# Designing an antibody against a Prunus TF-B3 domain-containing protein

Target: MELAHGVKKVITATDVGRLVVTRKILAVLPPVNPGNAISINVFDSLTDRVYVFQLAGRRGRYLKPVLQSRGWKRFVNDKGIAVGDVVWFWEEENPTYQTQYRITVFKPNLFPGHPDLHGV

Starting antibody Fv: VH: QVQLQQSGAELAKPGASVNLSCKASGYNFTESVIHWVKQRPGQGLEWIGYIIPFFDSTSYNQQFKDKATLTADKSSSTAYMQLSRLTYEDSSVYYCARIPSFEDPDRNRIDVWGTGTTVTVSS VL: DVLMTQIPLSLPVSLGDQASISCRSSQNVINKDGINMLEWYLQKPGQSPKLLIYKASNRFSGVPDRFSGSGSGTDFTLKISRVEAEDLGVYYCFQRLHVPLTFGSGTKLEIK

Backbone model:
């Protein structure tokens, strides 16, 4: 079953540079220890593109992991992501593209009459 | 070649329902937005609503909220509009029309219209 | 609802004339990104509408450069620099910012 309603996050100014991983997004990601990083392969099915994000655990109390690196910056640039956009993210194995996750973007300013897709 | 092929003319009695189809080809239906528009004979255009197949979500003109129901079947690349409790005021040509992508701001415009379906309600 | 007022409702022309069609919206149609959510369509007799202009001034692919759109906010104009026979039909403006989305009443371009 395709989960078009996966986990979502409203993009903040910080997220444009690197995505701060919320508790809901963390629940579907592999574990990462503070100070360590792993790569994840994420599929954008709307463009058939694969992105490689670095999932990085941060040191310090109450710090959340981030998705970062050139892969995240490329995704932000390719999709023209702005503050207030909504990123949708979920687990999905895709052997053709060798990805374990899927991602898409909803841009509220293009659909102002659609409040149930405007963020949390 | 992007196309929206609409179902054939409908003749119905007052109080009945009809189901209109809009089959998309030549592009990615799932990422698109399908609008529906009514045109009474010799008159202008009236927006009914849209559906975004990827999210299975809709937006309606309030005037049509109890008249029209929009659905989509991603596997067949087909959008549907059901018109219920038909009256003679529902006699019109109905168009579907697309926005190519819900996420691409450079392609956010209604650029392709379907062939239209004429609905005639008479007793 | 946002009212889209087109002037004139009927525009008789000779071939080769310049034509100008006005569209005024009762509310501003600029979205939060500064984009005019305003489109122009031509519906020829017996045909579906076809897109001419989007974002108030962007000509759609394949539309001849004799068509131009201008204006911002509430006041918009479609111009045809040299009318050809294939340009005859009804022109509609359309706003896509405010639900319900609304069309203008139409301007019929016809040979006098």
């Amino acid at each position: 079953m395709e989960l078009a309603h996966g986990v979502k996050k409203v993009i903040t100014a910080t997220d444009v540079g690197r995505l701060v991983v919320t508790r809901k997004i963390l629940a579907v990601l592999p574990p990462v220890n503070p100070g360590n990083a792993i790569s994840i392969n994420v599929f954008d099915s709307l463009t058939d593109r694969v992105y490689v994000f670095q999932l990085a655990g941060r040191r310090g109390r109450y710090l959340k992991p981030v998705l970062q690196s050139r892969g995240w910056k490329r995704f932000v640039n390719d999709k023209g992501i702005a503050v207030g956009d909504v990123v949708w993210f979920w687990e999905e194995e895709n052997p053709t593209y060798q990805t374990q996750y899927r991602i898409t973007v909803f841009k509220p300013n293009l659909f102002p009459g659609h409040p149930d897709l405007h963020g949390v | 070649q992007v196309q929206l092929q609409q179902s054939g003319a409908e003749l119905a009695k007052p109080g009945a329902s009809v189901n209109l189809s809009c089959k998309a080809s030549g592009y990615n239906f799932t990422e698109s937005v399908i609008h529906w528009v009514k045109q009474r004979p010799g008159q202008g255009l009236e927006w009914i609503g849209y559906i975004i197949p990827f999210f299975d979500s809709t937006s309606y003109n309030q005037q049509f909220k109890d008249k029209a129901t929009l659905t989509a079947d991603k596997s067949s690349s087909t959008a549907y509009m059901q018109l219920s409790r038909l009256t003679y005021e529902d006699s019109s040509v109905y168009y579907c029309a697309r926005i190519p992508s819900f996420e691409d701001p450079d392609r956010n415009r209604i650029d392709v219209w379907g062939t239209g379906t004429t609905v005639t309600v008479s007793s | 609802d946002v009212l889209m007022t087109q002037i004139p409702l009927s525009l008789p022309v000779s071939l080769g004339d310049q034509a100008s069609i006005s569209c005024r919206s009762s509310q501003n149609v600029i979205n939060k990104d500064g984009i005019n959510m305003l489109e122009w369509y031509l519906q020829k007799p017996g045909q579906s509408p076809k897109l001419l202009i989007y974002k108030a001034s962007n000509r759609f692919s394949g539309v001849p450069d004799r068509f131009s759109g201008s204006g911002s906010g509430t006041d918009f104009t479609l111009k045809i620099s040299r009318v050809e026979a294939e340009d005859l039909g009804v022109y509609y403006c359309f706003q896509r910012l405010h639900v319900p989305l609304t069309f203008g009443s139409g301007t019929k371009l016809e040979i006098k």

All structures here are computed, and every outcome rests on a prediction model's score for the interface, not on a measurement. Each chain is numbered sequentially; HC and LC mark the antibody's heavy and light chains, and unmarked residues belong to the target.

## HC CDR2 and the light-chain loops

Round 1: what does S to N at position 57, in HC CDR2, do to the starting design?

Result: computed binding goes down. HC S57 rests against H114, whereas asparagine lies against L117, and HC P105 loses touch with K107. The longer amide may fit less well beside the histidine. The starting design remains the template, the best so far.

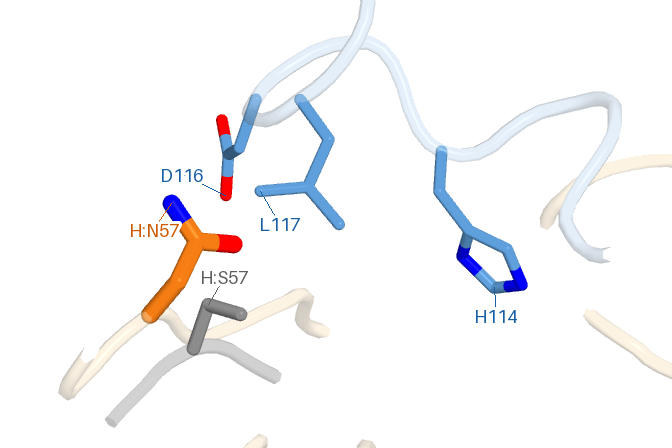
HC S57N near H114, D116 and L117, with the old side chain gray, the new one orange and target residues blue. Dashes in these pictures mark polar contacts in a single prediction; the text follows the consensus of the predictions, so the two can differ.

Round 2: how does L to Y at position 101, in LC CDR3, fare?

Result: a predicted gain. Leucine makes no consistent contact, but tyrosine hydrogen-bonds to the backbone of P112, probably because its ring carries a hydroxyl far enough to reach. HC F55 also picks up T104. This becomes the template.

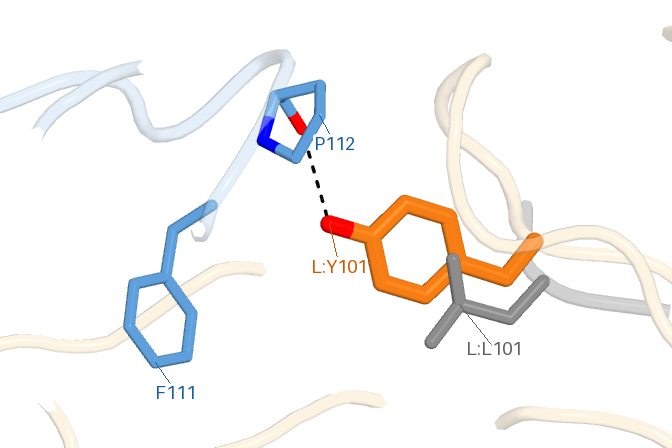
LC L101Y with target F111 and P112.

Round 3: what about D to N at position 33, in LC CDR1?

Result: predicted binding is weaker. Both side chains touch N109 and hydrogen-bond to it, so the contacts do not explain the difference. A charged carboxylate may simply be the better acceptor. Aspartate stays.

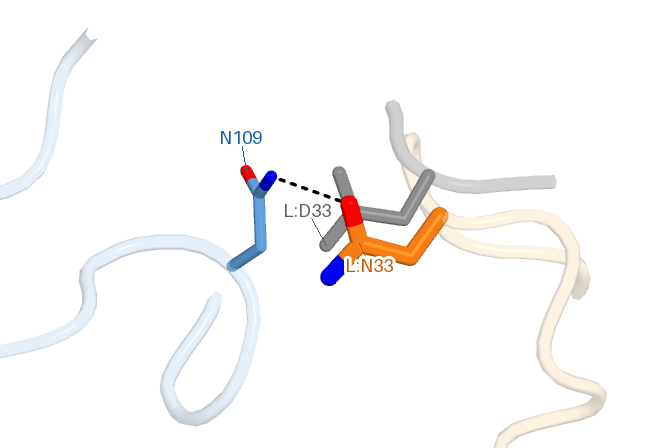
LC D33N with target N109.

Round 4: what follows from F to W at HC position 102, L to F at LC position 97 and Y to D at LC position 101?

Result: the trio is inferior by the score. In HC CDR3, tryptophan keeps F111 but trades L46 for T104, while LC F97 still rests on P112. The short LC D101 loses the bond to the P112 backbone and only grazes H114. Given round 2, that loss is a plausible cause, though it is not isolated.

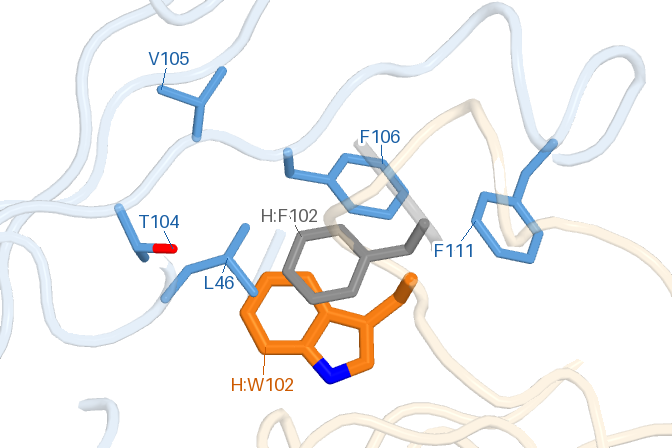
HC F102W among target L46, T104, F106 and F111.

## HC CDR2 and CDR3

Round 5: how does the HC respond to P to F at position 53, F to W at position 55 and P to W at position 105?

Result: a large predicted loss. HC F55 fills a mostly hydrophobic patch of L3, W88, T104, F106 and L117; tryptophan gives up L3 and T104. HC position 53 stays out of contact, and HC W105 meets L110 as proline does. Poorer packing or the removal of both loop-stiffening prolines could be responsible.

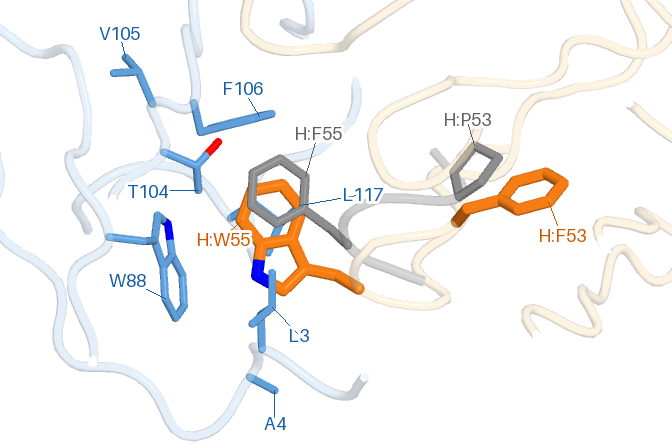
HC F55W and P53F near target L3, W88, T104, F106 and L117.

Round 6: what comes of T to S at position 30, P to V at position 53 and E to D at position 103, all in the HC?

Result: computed binding goes up. HC positions 30 and 53 have no stable target contact before or after. The shorter HC D103 keeps the salt bridge to K79 and the contact with L46, despite lying near the like-charged D44, and HC I52 now touches F111. This round cannot divide the credit, and all three substitutions enter the template.

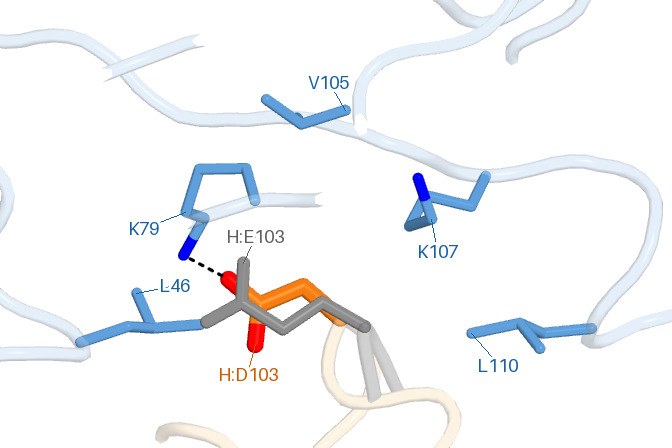
HC E103D near target L46, K79 and K107.

Round 7: what happens with F to I at position 54, S to I at position 57 and F to W at position 102 in the HC?

Result: predicted binding is far weaker, and the model cannot place the antibody reliably. In the template, HC F54 covers L3, L46, W90 and T104; HC S57 hydrogen-bonds to H114 and D116; and HC F102 meets L46 and F111. Isoleucine offers neither a broad ring nor a hydroxyl, but no single substitution can be blamed.

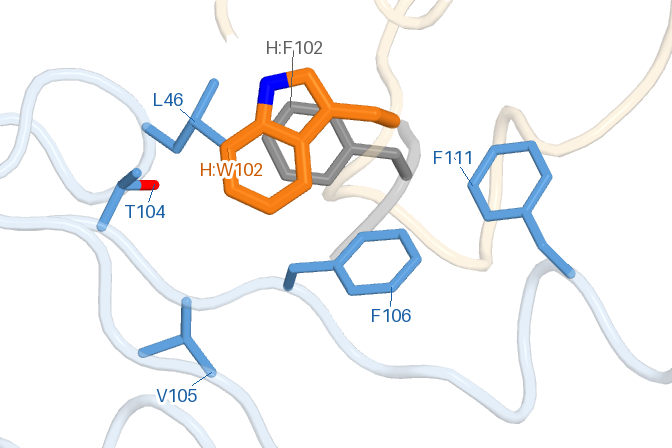
HC F102W beside target L46, T104 and F111.

Round 8: how does HC CDR3 take S to P at position 101, P to Y at position 105 and N to R at position 108?

Result: the set is predicted to be very damaging, and the pose shifts. HC P101 gains L110 and F111, but HC Y105 leaves K107 and L110 for D78, K79 and G80. HC R108 meets L46, abandoning asparagine's bond to the L110 backbone. The new contacts seem a poor trade for the loop's original fit.

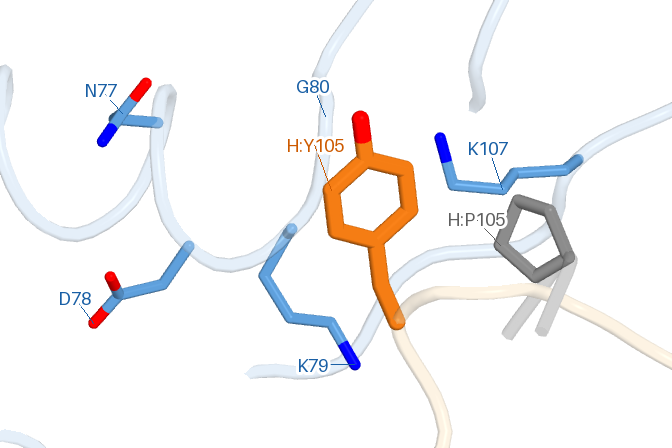
HC P105Y near target D78, K79, G80 and K107, with the old binder laid onto the new pose.

Round 9: what is the effect of D to Q at HC position 103?

Result: computed binding is essentially unchanged. Glutamine keeps L46 and replaces the salt bridge with hydrogen bonds to K79 and T104. Being neutral, it also avoids the like charge of D44, so these effects may cancel. The template keeps aspartate.

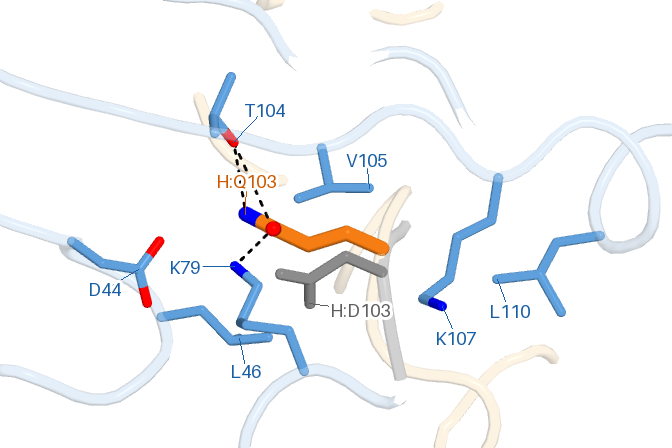
HC D103Q near target D44, L46, K79 and T104.

## HC CDR1 and CDR3

Round 10: what does V to W at position 33, in HC CDR1, bring?

Result: computed binding drops steeply, with no trustworthy pose. HC V33 sits against F111, which HC Y50, I52 and F102 also touch. This crowded spot probably has no room for an indole ring.

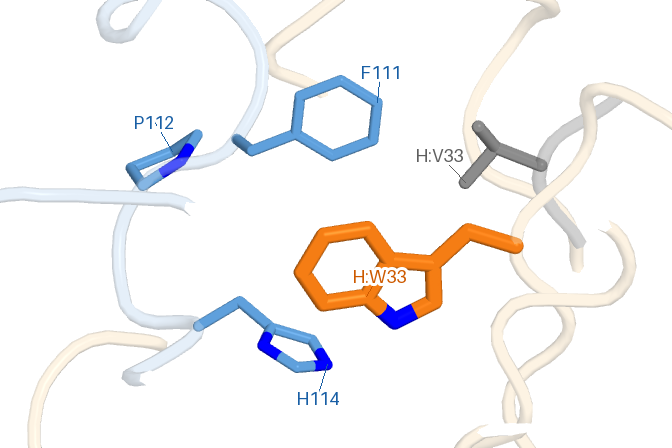
HC V33W near target F111, P112 and H114.

Round 11: what if HC position 103 goes back from D to E?

Result: a predicted loss, suggesting that aspartate contributes to the gain in round 6. Both acids pair with K79, touch L46 and lie near D44, so the contacts offer little explanation. Length alone cannot be the problem, since the equally long glutamine is tolerated; perhaps a charge is better placed on the shorter side chain.

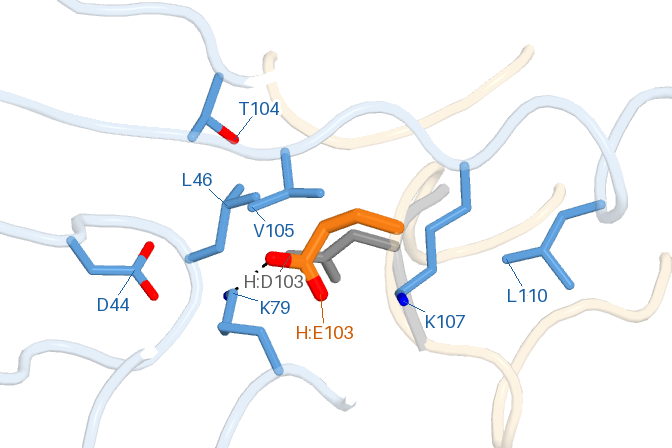
HC D103E near target D44, L46 and K79.

Round 12: where does N to G at HC position 108 lead?

Result: predicted binding is weaker. Asparagine lies against L110 and hydrogen-bonds to its backbone, and glycine does neither. HC E31 gains a hydrogen bond to S45 and a salt bridge to R102, but these apparently do not compensate. Glycine may also loosen the loop.

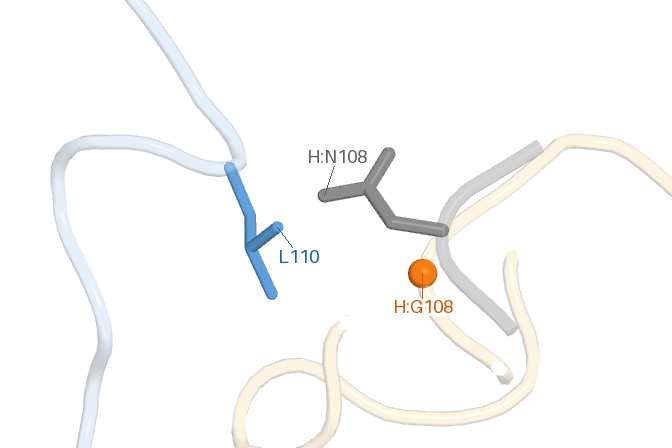
HC N108G with target L110.

## HC CDR2 and the target's H114 loop

Round 13: what do F to L at position 55, S to A at position 57 and I to H at position 99 do in the HC?

Result: the design is far inferior by the score. Leucine holds only W88 and F106 of the hydrophobic patch, and alanine loses serine's bonds to H114 and D116. HC H99, in CDR3, makes fuller contact with F111, which seems too little to offset the thinner CDR2 interface.

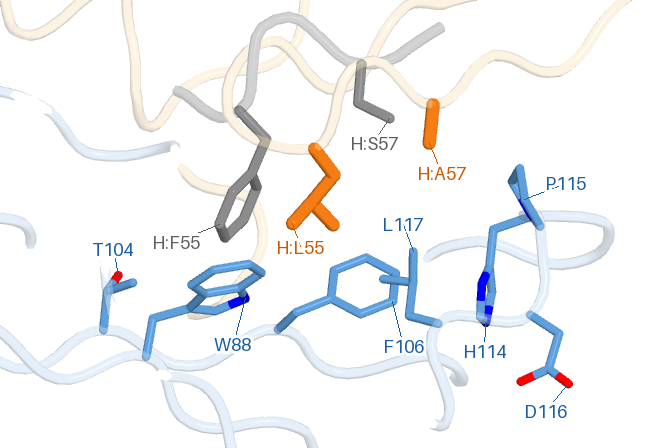
HC F55L and S57A near target W88, F106, H114, D116 and L117.

Round 14: how about T to V at HC position 58?

Result: the substitution is predicted to be tolerated, with no clear change. These similarly shaped residues both just brush H114 and P115, so the hydroxyl appears to matter little. Threonine stays.

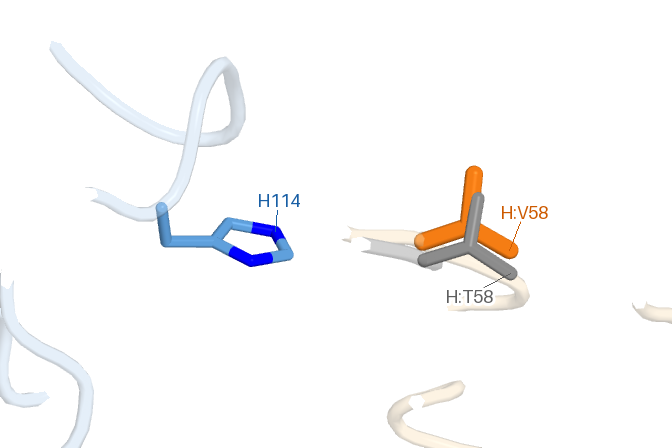
HC T58V with target H114.

Round 15: how do S to I at HC position 57, N to L at HC position 108 and M to L at LC position 37 combine?

Result: computed binding goes down sharply. HC I57 meets F106, P115 and L117, and HC L108 meets L110 and F111, but both forfeit their hydrogen bonds. LC L37, in CDR1, loses methionine's contact with P112, and HC Y50 switches to backbone bonds. Nonpolar contact may be a poor replacement for polar pairing here, though the effects are entangled.

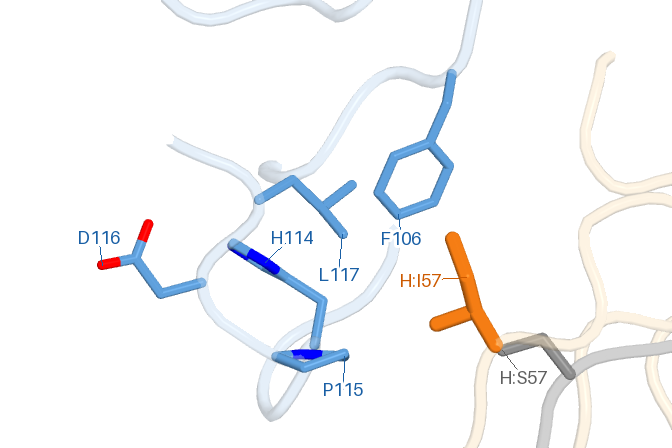
HC S57I near target F106, H114, P115, D116 and L117.

Round 16: what follows from S to T at HC position 57, N to D at LC position 31 and L to M at LC position 97?

Result: predicted binding is weaker. Threonine keeps the bond to H114 but not the one to D116. LC D31 bonds to the side chain of N109 instead of its backbone, while LC M97 still touches P112. HC F54 and F55 both slip off L3. Even conservative substitutions seem able to unsettle the fit.

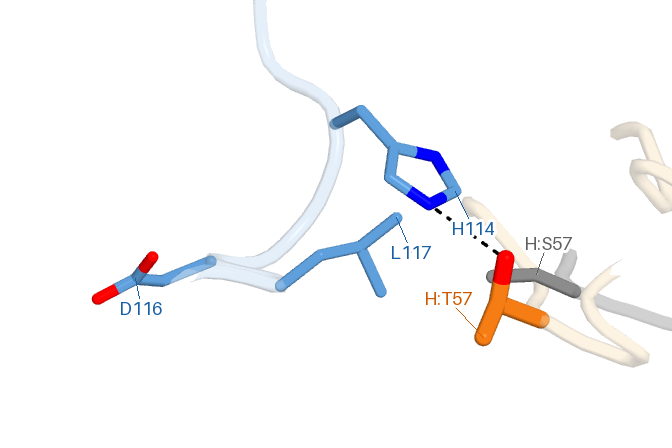
HC S57T near target H114, D116 and L117.

Round 17: what happens with S to L at HC position 57, K to Q at LC position 32 and R to D at LC position 96?

Result: a large predicted loss. Leucine lies against P115 and L117 without serine's hydrogen bonds, and HC Y50 and I52 both lose H114. LC Q32 touches N109 more fully, while LC D96 loses arginine's faint contact with L110 and P112. Disruption around H114 is a likely contributor, though the charge changes could matter too.

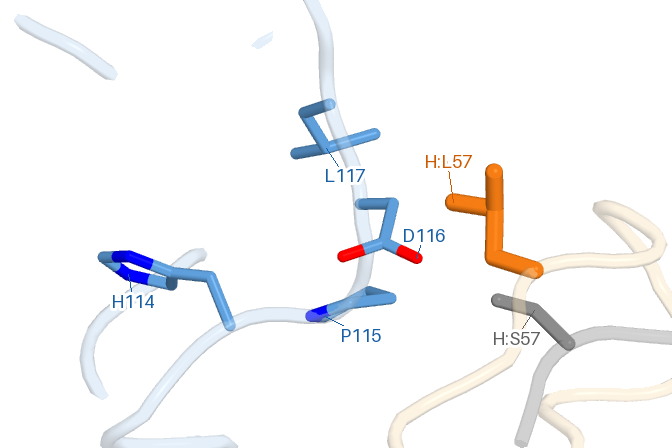
HC S57L near target H114, P115, D116 and L117.

## What this target wants

The best design comes from round 6 and carries LC L101Y with HC T30S, P53V and E103D. Its predicted binding is far stronger than the starting design's, although the modelled interface is only moderately confident.

Final sequence: VH: QVQLQQSGAELAKPGASVNLSCKASGYNFSESVIHWVKQRPGQGLEWIGYIIVFFDSTSYNQQFKDKATLTADKSSSTAYMQLSRLTYEDSSVYYCARIPSFDDPDRNRIDVWGTGTTVTVSS VL: DVLMTQIPLSLPVSLGDQASISCRSSQNVINKDGINMLEWYLQKPGQSPKLLIYKASNRFSGVPDRFSGSGSGTDFTLKISRVEAEDLGVYYCFQRLHVPYTFGSGTKLEIK

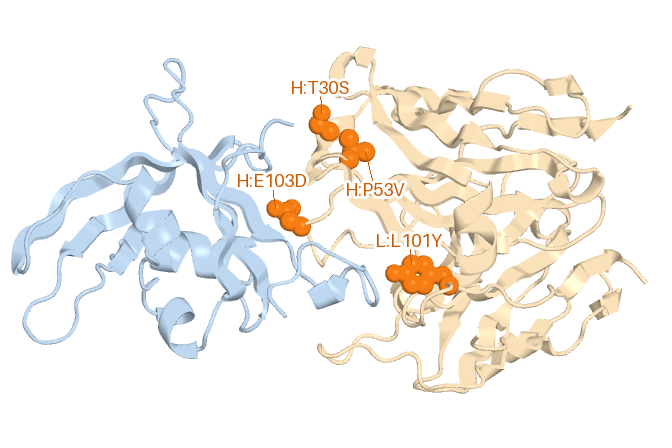
The whole complex, with the target pale blue, the antibody pale orange and side chains that differ from the start as orange spheres.

The predictions favor hydrophobic cover over the target's strands and around F111. HC F54 and F55 spread across W88, W90, T104 and F106, while HC F102 spans L46 and F111; these phenylalanines are only replaced in combinations, all of which score lower. Beside F111, HC position 33 suits a compact valine.

Along the stretch from N109 to D116, the predictions favor well-placed hydrogen bonds: LC N31 and D33 to N109, HC N108 to the L110 backbone, LC Y101 to the P112 backbone, HC Y50 to H114, and the small HC S57 to H114 and D116. Facing K79, HC position 103 does better with aspartate or glutamine than with glutamate.

They argue against tryptophan at HC position 33, glycine at HC position 108 and asparagine at LC position 33. Every design that replaces HC S57 or P105 also fares worse, though mostly alongside other substitutions.